# Nanobody variants against a gammaproteobacterial sulfotransferase family protein

The target is a sulfotransferase family protein from Gammaproteobacteria, and the sequence used here may be one domain of it.

Target sequence: MIFLKSHGIIFMKPRKVAGTSFEIALSRYAKPDDIITPVSPDDEKARKDLGFSSCQNYLDQNGKQIFNNHISASEAKKKLGYPIWGDVEKCAIVRNPFDVYISLFYYHNGSSADITKLTDWYVDGDGGSYLGVNHKQYFIKGKMVIDRFIRYENFEEDILELERSVPSLKGLYDTFRNIKAKSGIRSNASYELKAVYSHHPKLKREIRRLHEFEITNFDYSSL

The site combines helix, strand and loop residues, mainly from the target's N-terminus and a stretch further along its chain. The binder is a 123-residue nanobody (VHH).

Starting binder sequence: EVQLLESGGGEVQPGGSLRLSCAASGFTVSGKRMSWYRQAPGKQREWVSTIFRDGYTDYAESVKGRFTISRDNAKNTLYLQMSSLRAEDTAVYYCAKGKPDGFSTEGDSQDYWGQGTLVTVKP

Computed backbone of the complex, before any changes:
């Protein structure tokens, strides 16, 4: 999570959406009173090497962490309160939910994990707990709270629109692109998703049901 | 250019009601912090009510339960419904648009102001 007070925005950080790269890019624009939650040691080093602001203002007066990396919208509302929560533009990244679930599978099982085990992970492993996990950033008690979605599949268009809406963020897309290019280039070819999920029909139906919001609102294939 | 135009002021008896309007141009009131302030003769301008980006409303203690802030996004207009009016409510009423980075109901956290509309509650 990053709250940029002088820019009037908060980034609610979902999982598996290049959220850390985007948060590091946003930290270029941070001021001393802004809230920036911790990331991995490697990512903090990368942020420092760019000369951007490190994590700050995420602890209470007793040194207890009150803001975390993937804080829920409900907890962020509770901690920020009014007037801040009522007024801040809430930003998040959205991604094809079928892609998100595969990315979570590899993250939790290793980059060399056997994708034919995707349903086994869902049914018999911890995978069920990750279905719809990003809804904690998008919703409070079933109500959508995000003002601006940035599509993972369309970063250039959507980040440039954010820069037009918030001119003080000029240069954000170029900063993000350079950080993301260091992490690798990815394709969103839906035909790969069809091939994978053809072997996981129960899981495919559950993702369609739970992620109707993303599929309908961002024109993702239901496979 | 941003413009805010208040209307609906006038004279009213104690216990009466008025509805103030603030027509906005140059921006949309939807998703903005919008506020009402008032200034009585010889007094500082005081905060009356705010509607936040998310639709939450807040009120000064002196008007809570008597005044209602609302907006009509289709008409791009902010409203203040005033009821149970008292002599101490006599003031010029201003609408204001919040600064994107203000995060406060303080006057210097607002970037645009209307010209004001006079409300007079007879003694």
């Amino acid at each position: 999570m990053i709250f940029l007070k002088s820019h009037g925005i908060i980034f609610m950080k979902p999982r598996k959406v290049a959220g850390t790269s985007f948060e590091i890019a946003l930290s270029r624009y941070a001021k001393p009173d802004d809230i920036i939650t911790p990331v991995s040691p490697d990512d903090e080093k990368a942020r420092k090497d760019l000369g951007f602001s490190s994590c700050q203002n995420y602890l209470d007066q007793n040194g207890k962490q009150i803001f975390n990396n993937h804080i829920s919208a409900s907890e962020a509302k509770k901690k920020l309160g009014y007037p801040i929560w009522g007024d801040v533009e809430k930003c998040a990244i959205v991604r094809n939910p079928f892609d998100v679930y595969i990315s979570l599978f590899y993250y939790h099982n290793g980059s060399s994990a056997d994708i034919t085990k995707l349903t086994d992970w869902y049914v018999d492993g911890d995978g069920g707990s990750y279905l719809g996990v990003n809804h904690k950033q998008y919703f409070i008690k079933g109500k959508m709270v995000i003002d601006r979605f940035i599509r993972y599949e369309n970063f250039e268009e959507d980040i440039l629109e954010l820069e037009r809406s918030v001119p003080s963020l000029k240069g954000l897309y170029d900063t993000f692109r350079n950080i993301k290019a260091k992490s690798g280039i990815r394709s969103n070819a839906s035909y790969e998703l069809k091939a994978v999920y053809s072997h996981h029909p129960k899981l495919k139906r559950e993702i369609r049901r739970l992620h109707e919001f993303e599929i309908t609102n961002f024109d993702y294939s239901s496979l | 250019e941003v413009q805010l135009l208040e209307s609906g002021g006038g004279e009213v008896q104690p216990g009466g009601s008025l509805r103030l309007s603030c027509a906005a141009s140059g921006f949309t009131v939807s998703g903005k912090r919008m506020s009402w302030y008032r200034q009585a003769p010889g007094k500082q301008r005081e905060w009356v009510s705010t509607i936040f980006r998310d639709g939450y409303t807040d009120y000064a203690e002196s008007v809570k339960g008597r005044f209602t802030i609302s907006r009509d996004n289709a008409k791009n207009t902010l409203y203040l419904q005033m009821s149970s009016l008292r002599a101490e409510d006599t003031a010029v009423y201003y609408c204001a648009k919040g600064k994107p980075d203000g995060f406060s109901t303080e006057g210097d956290s607002q970037d645009y102001w209307g010209q004001g509309t006079l409300v007079t509650v007879k003694p």

All structures and binding effects described here come from computation rather than measurement. Numbering is sequential along each chain and follows no antibody scheme. Each variant is made from, and compared with, the best design at that point, called the parent sequence.

In the starting model, binder R33 in CDR1 forms a salt bridge with target D87. CDR2 residues F52, R53, D54 and Y56 lie along the target stretch from Y82 to E89. In CDR3, D101 rests against target S6, while F103 sits among target F3, K5, G8, I84, D87 and V88.

## CDR2 and CDR3 across the site

With D54->K/F103->D in place, the binder is predicted to underperform the parent sequence. Binder D54 originally hydrogen-bonds to target Y82 and pairs its backbone with that of target G86, while the ring of binder F103 spans both main segments of the site. The variant cannot be placed reliably on the target, so its contacts are unknown. Lysine reverses the charge at position 54, and aspartate at 103 would put a small acid near target D87 in place of a broad nonpolar surface. Either could be responsible, and neither is kept.

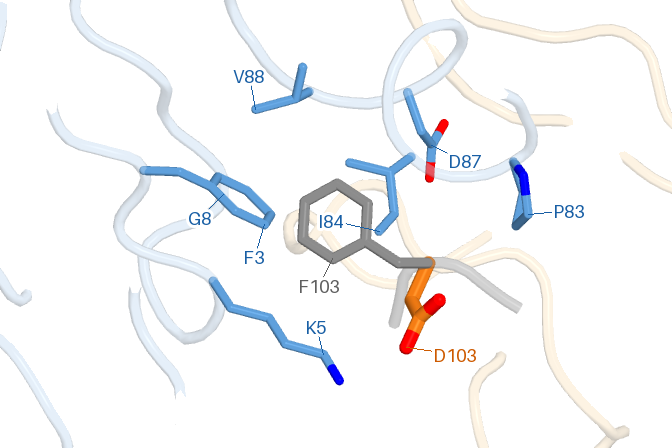
Binder F103->D near target F3, I84, D87 and V88, with the variant laid onto the parent's pose and the old side chain gray, the new one orange and target residues blue. The close-ups each come from a single predicted structure, whose polar contacts are dashed; the description keeps to bonds found in a majority of the models.

The predicted status of P100->Y is diminished affinity versus the parent sequence. This CDR3 proline only grazes target G8, and the tyrosine variant has no dependable bound model. There is little direct contact to lose, so the contacts do not explain the result, though a bulky, rigid ring may fit poorly here. The substitution is dropped.

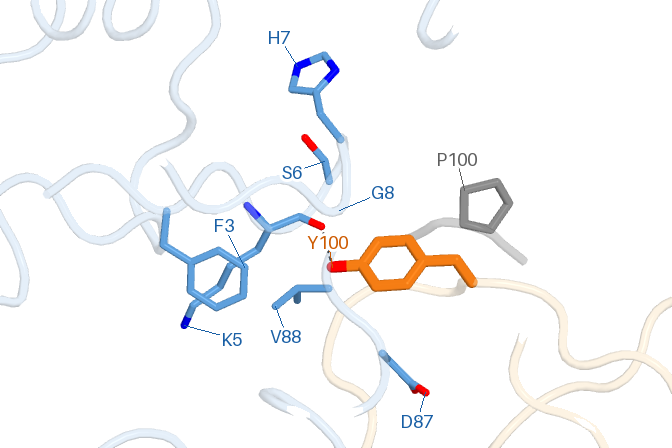
Binder P100->Y with nearby target residues, including K5, S6, H7 and G8.

One would expect the F52->S/P100->Y variant to bind more weakly than the parent sequence. Binder F52 in CDR2 lies against target P83 and G86, a surface that a small, polar serine would probably cover poorly. However, the variant's placement is uncertain and P100->Y is already unfavorable alone, so the serine's own effect is unclear. The parent is unchanged.

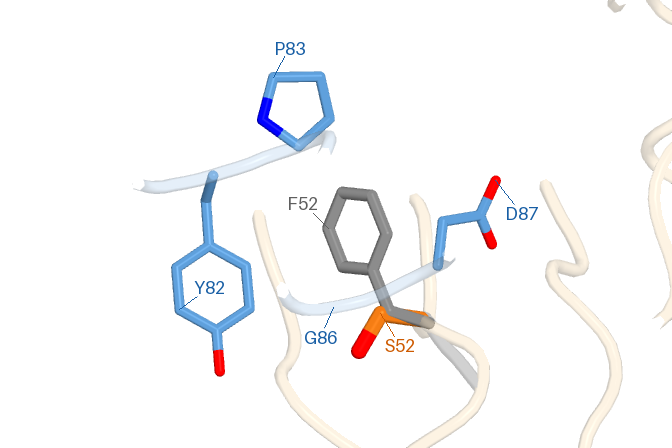
Binder F52->S, overlaid on the parent's pose, beside target Y82, P83, G86 and D87.

Engineered into the parent sequence, P100->R tightens predicted binding. Where proline only brushed target G8, arginine hydrogen-bonds to the backbone of target H7, lies against E89 and V166, and forms a salt bridge with E89. Its long, flexible chain and positive tip seem well suited to reaching both a backbone carbonyl and an acid. Since tyrosine was unfavorable here, the benefit probably comes from that chemistry more than from added size. R100 is carried forward.

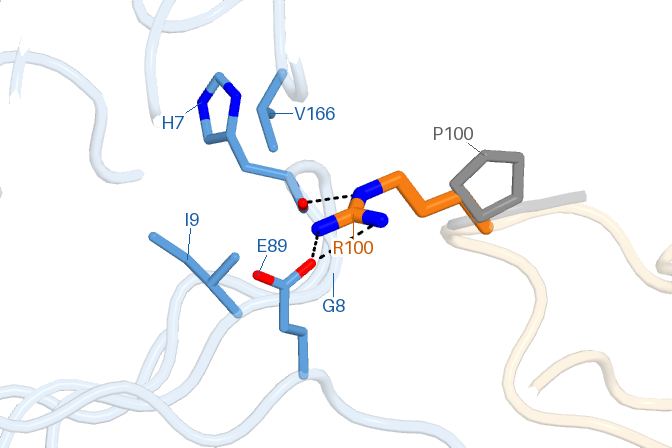
Binder P100->R with target H7, G8, I9, E89 and V166.

In the model, F52->L raises this binder's affinity by a large margin. The parent's phenylalanine contacts target P83, G86 and D87, and leucine keeps these while also reaching Y82. A compact, branched side chain may follow this helical surface more closely than a flat ring does, while remaining hydrophobic. L52 joins R100 in the parent sequence.

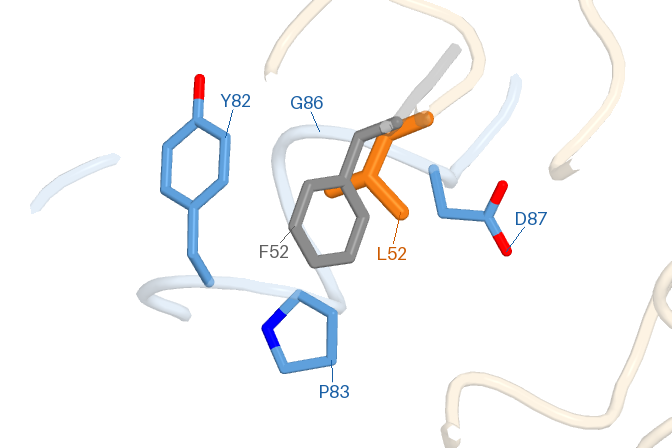
Binder F52->L with target Y82, P83, G86 and D87.

## CDR3 and the target's N-terminal segment

Carrying D101->G/G107->I, the binder forms a modelled interaction that is stronger than that of the parent sequence. Binder D101 rested on target S6, whereas glycine only skims K5, S6 and G8. Position 107, also in CDR3, makes no consistent target contact before or after. Elsewhere, binder R100 gains contact with target G8, including a hydrogen bond to its backbone, while binder F103 loses G8 and binder L52 loses target D87. Glycine may let the loop settle in a way that helps R100, but an indirect effect of isoleucine cannot be excluded. Both substitutions are kept, with neither credited alone.

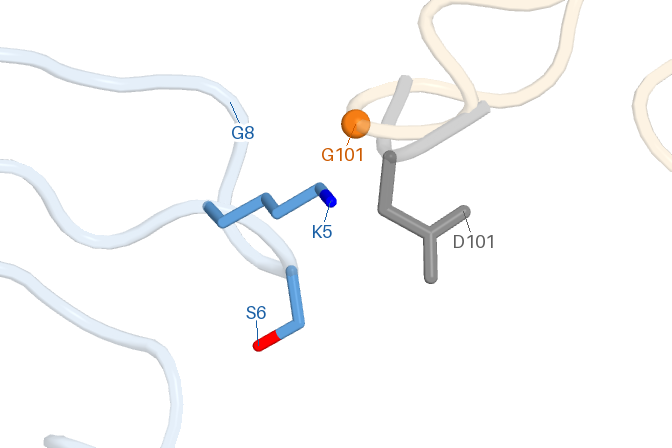
Binder D101->G next to target K5, S6 and G8.

With R100->L in place, the binder appears in the computation to bind less well than the parent sequence. Leucine still touches target H7 and G8, but it loses the hydrogen bonds to their backbones, the salt bridge with E89 and the packing against E89 and V166. This suggests that nonpolar contact alone cannot replace arginine's reach, charge and hydrogen-bond donors. R100 stays.

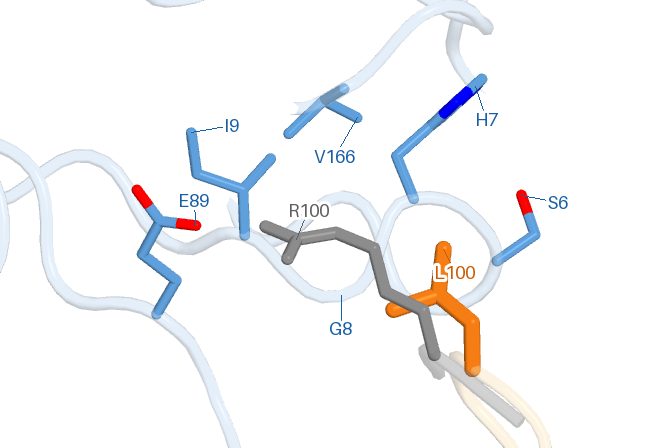
Binder R100->L among target residues including H7, G8, E89 and V166.

## Loop contacts around target Y82 to E89

For L52->H, predicted affinity is greatly diminished versus the parent sequence. Binder L52 nestles against target Y82, P83 and G86, and no convincing complex emerges with histidine. A flat, polar ring has hydrogen-bonding needs that this largely nonpolar patch may leave unmet. Together with the phenylalanine comparison, this points to a preference for an aliphatic side chain, and leucine is retained.

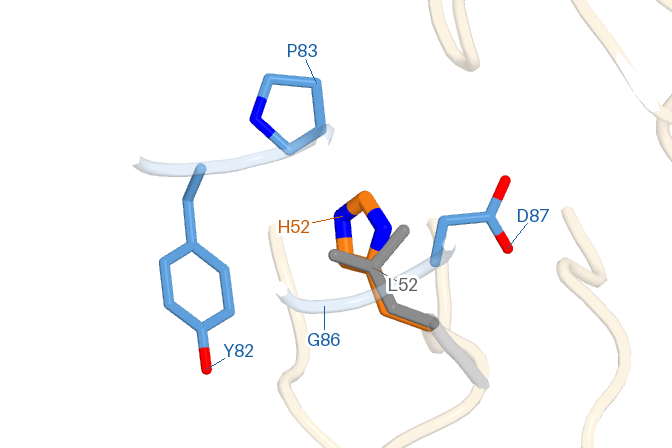
Binder L52->H, superimposed on the parent's pose, with target Y82, P83, G86 and D87.

One would expect the Y56->L variant to bind far more weakly than the parent sequence. Binder Y56 in CDR2 leans on target Y82, its only partner, and where the leucine variant would sit is unresolved. Contact between the aromatic residues may matter more than its modest extent suggests, or the tyrosine may help shape CDR2. Leucine's suitability at position 52 does not appear to transfer here, so Y56 remains.

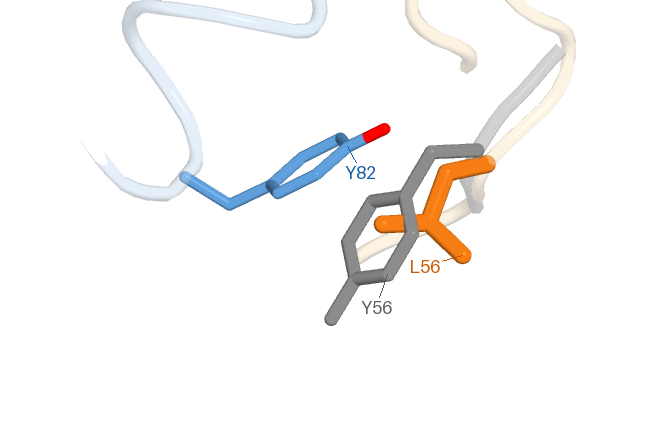
Binder Y56->L beside target Y82.

Introduced into the parent sequence, R53->K/F103->M sharply loosens computed binding. Binder R53 in CDR2 makes a backbone-to-backbone hydrogen bond with target G86, hydrogen-bonds to the backbone of D87, and lies against D87 and E89. Binder F103 contacts target F3, K5, I84, D87 and V88. The variant yields no trustworthy arrangement to compare with these. Lysine preserves charge and methionine preserves hydrophobicity, but both give up a planar group, so exact shape may matter at one or both positions. Their effects cannot be separated, and both are discarded.

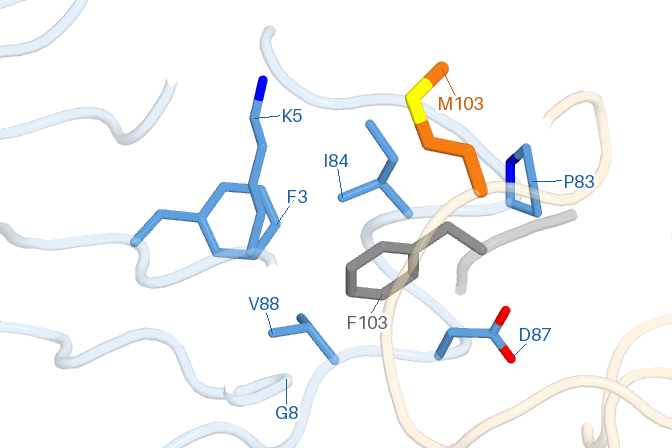
Binder F103->M surrounded by target residues including F3, K5, I84, D87 and V88.

On its own, R53->T lowers the binder's predicted affinity substantially. The model no longer settles on a binding mode, so the fate of the contacts with target G86, D87 and E89 is unknown. Threonine could in principle keep the main-chain hydrogen bond, but it is short, branched and neutral. It probably cannot extend along the two target acids or complement their charge as arginine does, and it is not adopted.

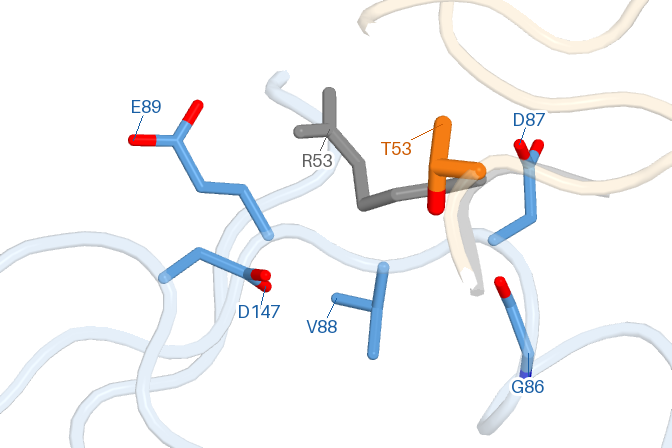
Binder R53->T, placed on the parent's pose, with target G86, D87, V88, E89 and D147.

Carrying L52->S/R53->L, the binder is predicted to form a much weaker interaction than the parent sequence does. The original pair covers target Y82, P83, G86, D87 and E89, while the variant's geometry is too uncertain to interpret. Serine would offer less nonpolar surface to target Y82 and P83, and leucine would bring an uncharged, greasy side chain beside the acids. Both are plausible costs, though their shares are unknown. Neither substitution is carried forward.

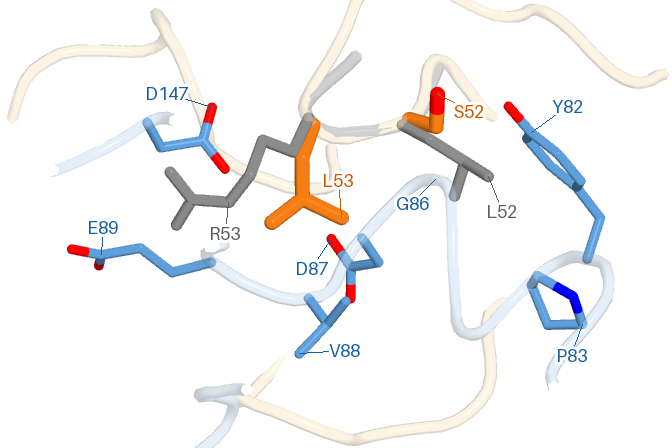
Binder L52->S/R53->L, overlaid on the parent's pose, near target Y82, P83, G86, D87 and E89.

## The surfaces at target S6 and D87

With G101->L in place, the binder is predicted to fall far short of the parent sequence. Unlike the lightly touching glycine, leucine presses against target S6 and H7. At the same time, binder R100 loses its packing against target H7, and binder F103 loses contact with target F3. The added bulk seems to gain local contact at its neighbors' expense. That reading also fits the earlier variant in which aspartate gave way to glycine, and G101 is retained.

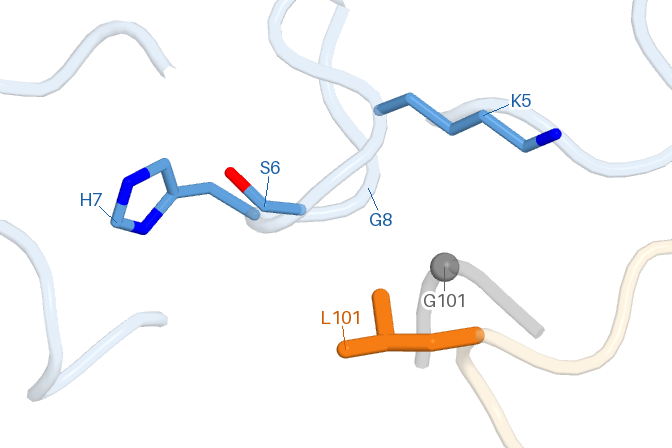
Binder G101->L next to target K5, S6, H7 and G8.

The modelled status of R53->S is greatly diminished affinity versus the parent sequence. Arginine's contacts with target G86, D87 and E89 give way to a complex that cannot be modelled with confidence. Serine is polar and unbranched, so threonine's branching is unlikely to be the whole explanation at this position. Both lack arginine's length and positive charge, which is the more likely cause. R53 stays.

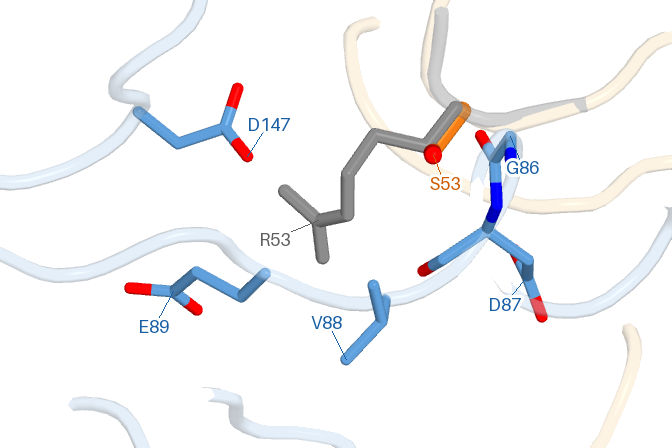
Binder R53->S, laid onto the parent's pose, with target G86, D87, V88, E89 and D147.

## The interface as a whole

The best design overall carries F52->L/P100->R/D101->G/G107->I. It is predicted to bind far better than the starting binder, and its interface is modelled with confidence.

Final binder sequence: EVQLLESGGGEVQPGGSLRLSCAASGFTVSGKRMSWYRQAPGKQREWVSTILRDGYTDYAESVKGRFTISRDNAKNTLYLQMSSLRAEDTAVYYCAKGKRGGFSTEIDSQDYWGQGTLVTVKP

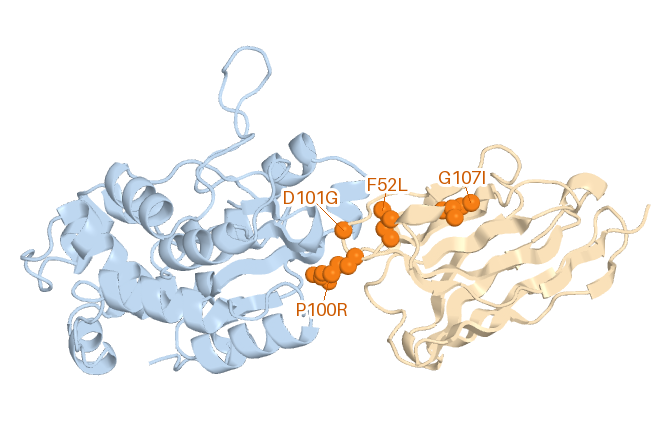
The whole final complex, with the target pale blue, the binder pale orange and the side chains that differ from the start as orange spheres.

In CDR2, the predictions favor a compact aliphatic leucine at 52 against target Y82, P83 and G86, an arginine at 53 along target D87 and E89, and an aromatic tyrosine at 56 beside target Y82. In CDR3, they favor arginine at 100, linking the backbone of target H7 and G8 to E89, and glycine next to it at 101. Binder I107 accompanies that glycine, but its own contribution is unknown.

The favored interface also keeps the broad aromatic contact of binder F103 and the hydrogen bonds of binder D54, although each is changed only alongside another substitution. The salt bridge from binder R33 to target D87 persists and is untested.

The predictions disfavor a polar ring at binder position 52, short neutral side chains at 53, leucine at 56, tyrosine or leucine at 100, and leucine's bulk at 101. Overall, they favor arginines facing the target's acids and exposed backbone, closely fitting nonpolar side chains around them, and room for CDR3 to settle.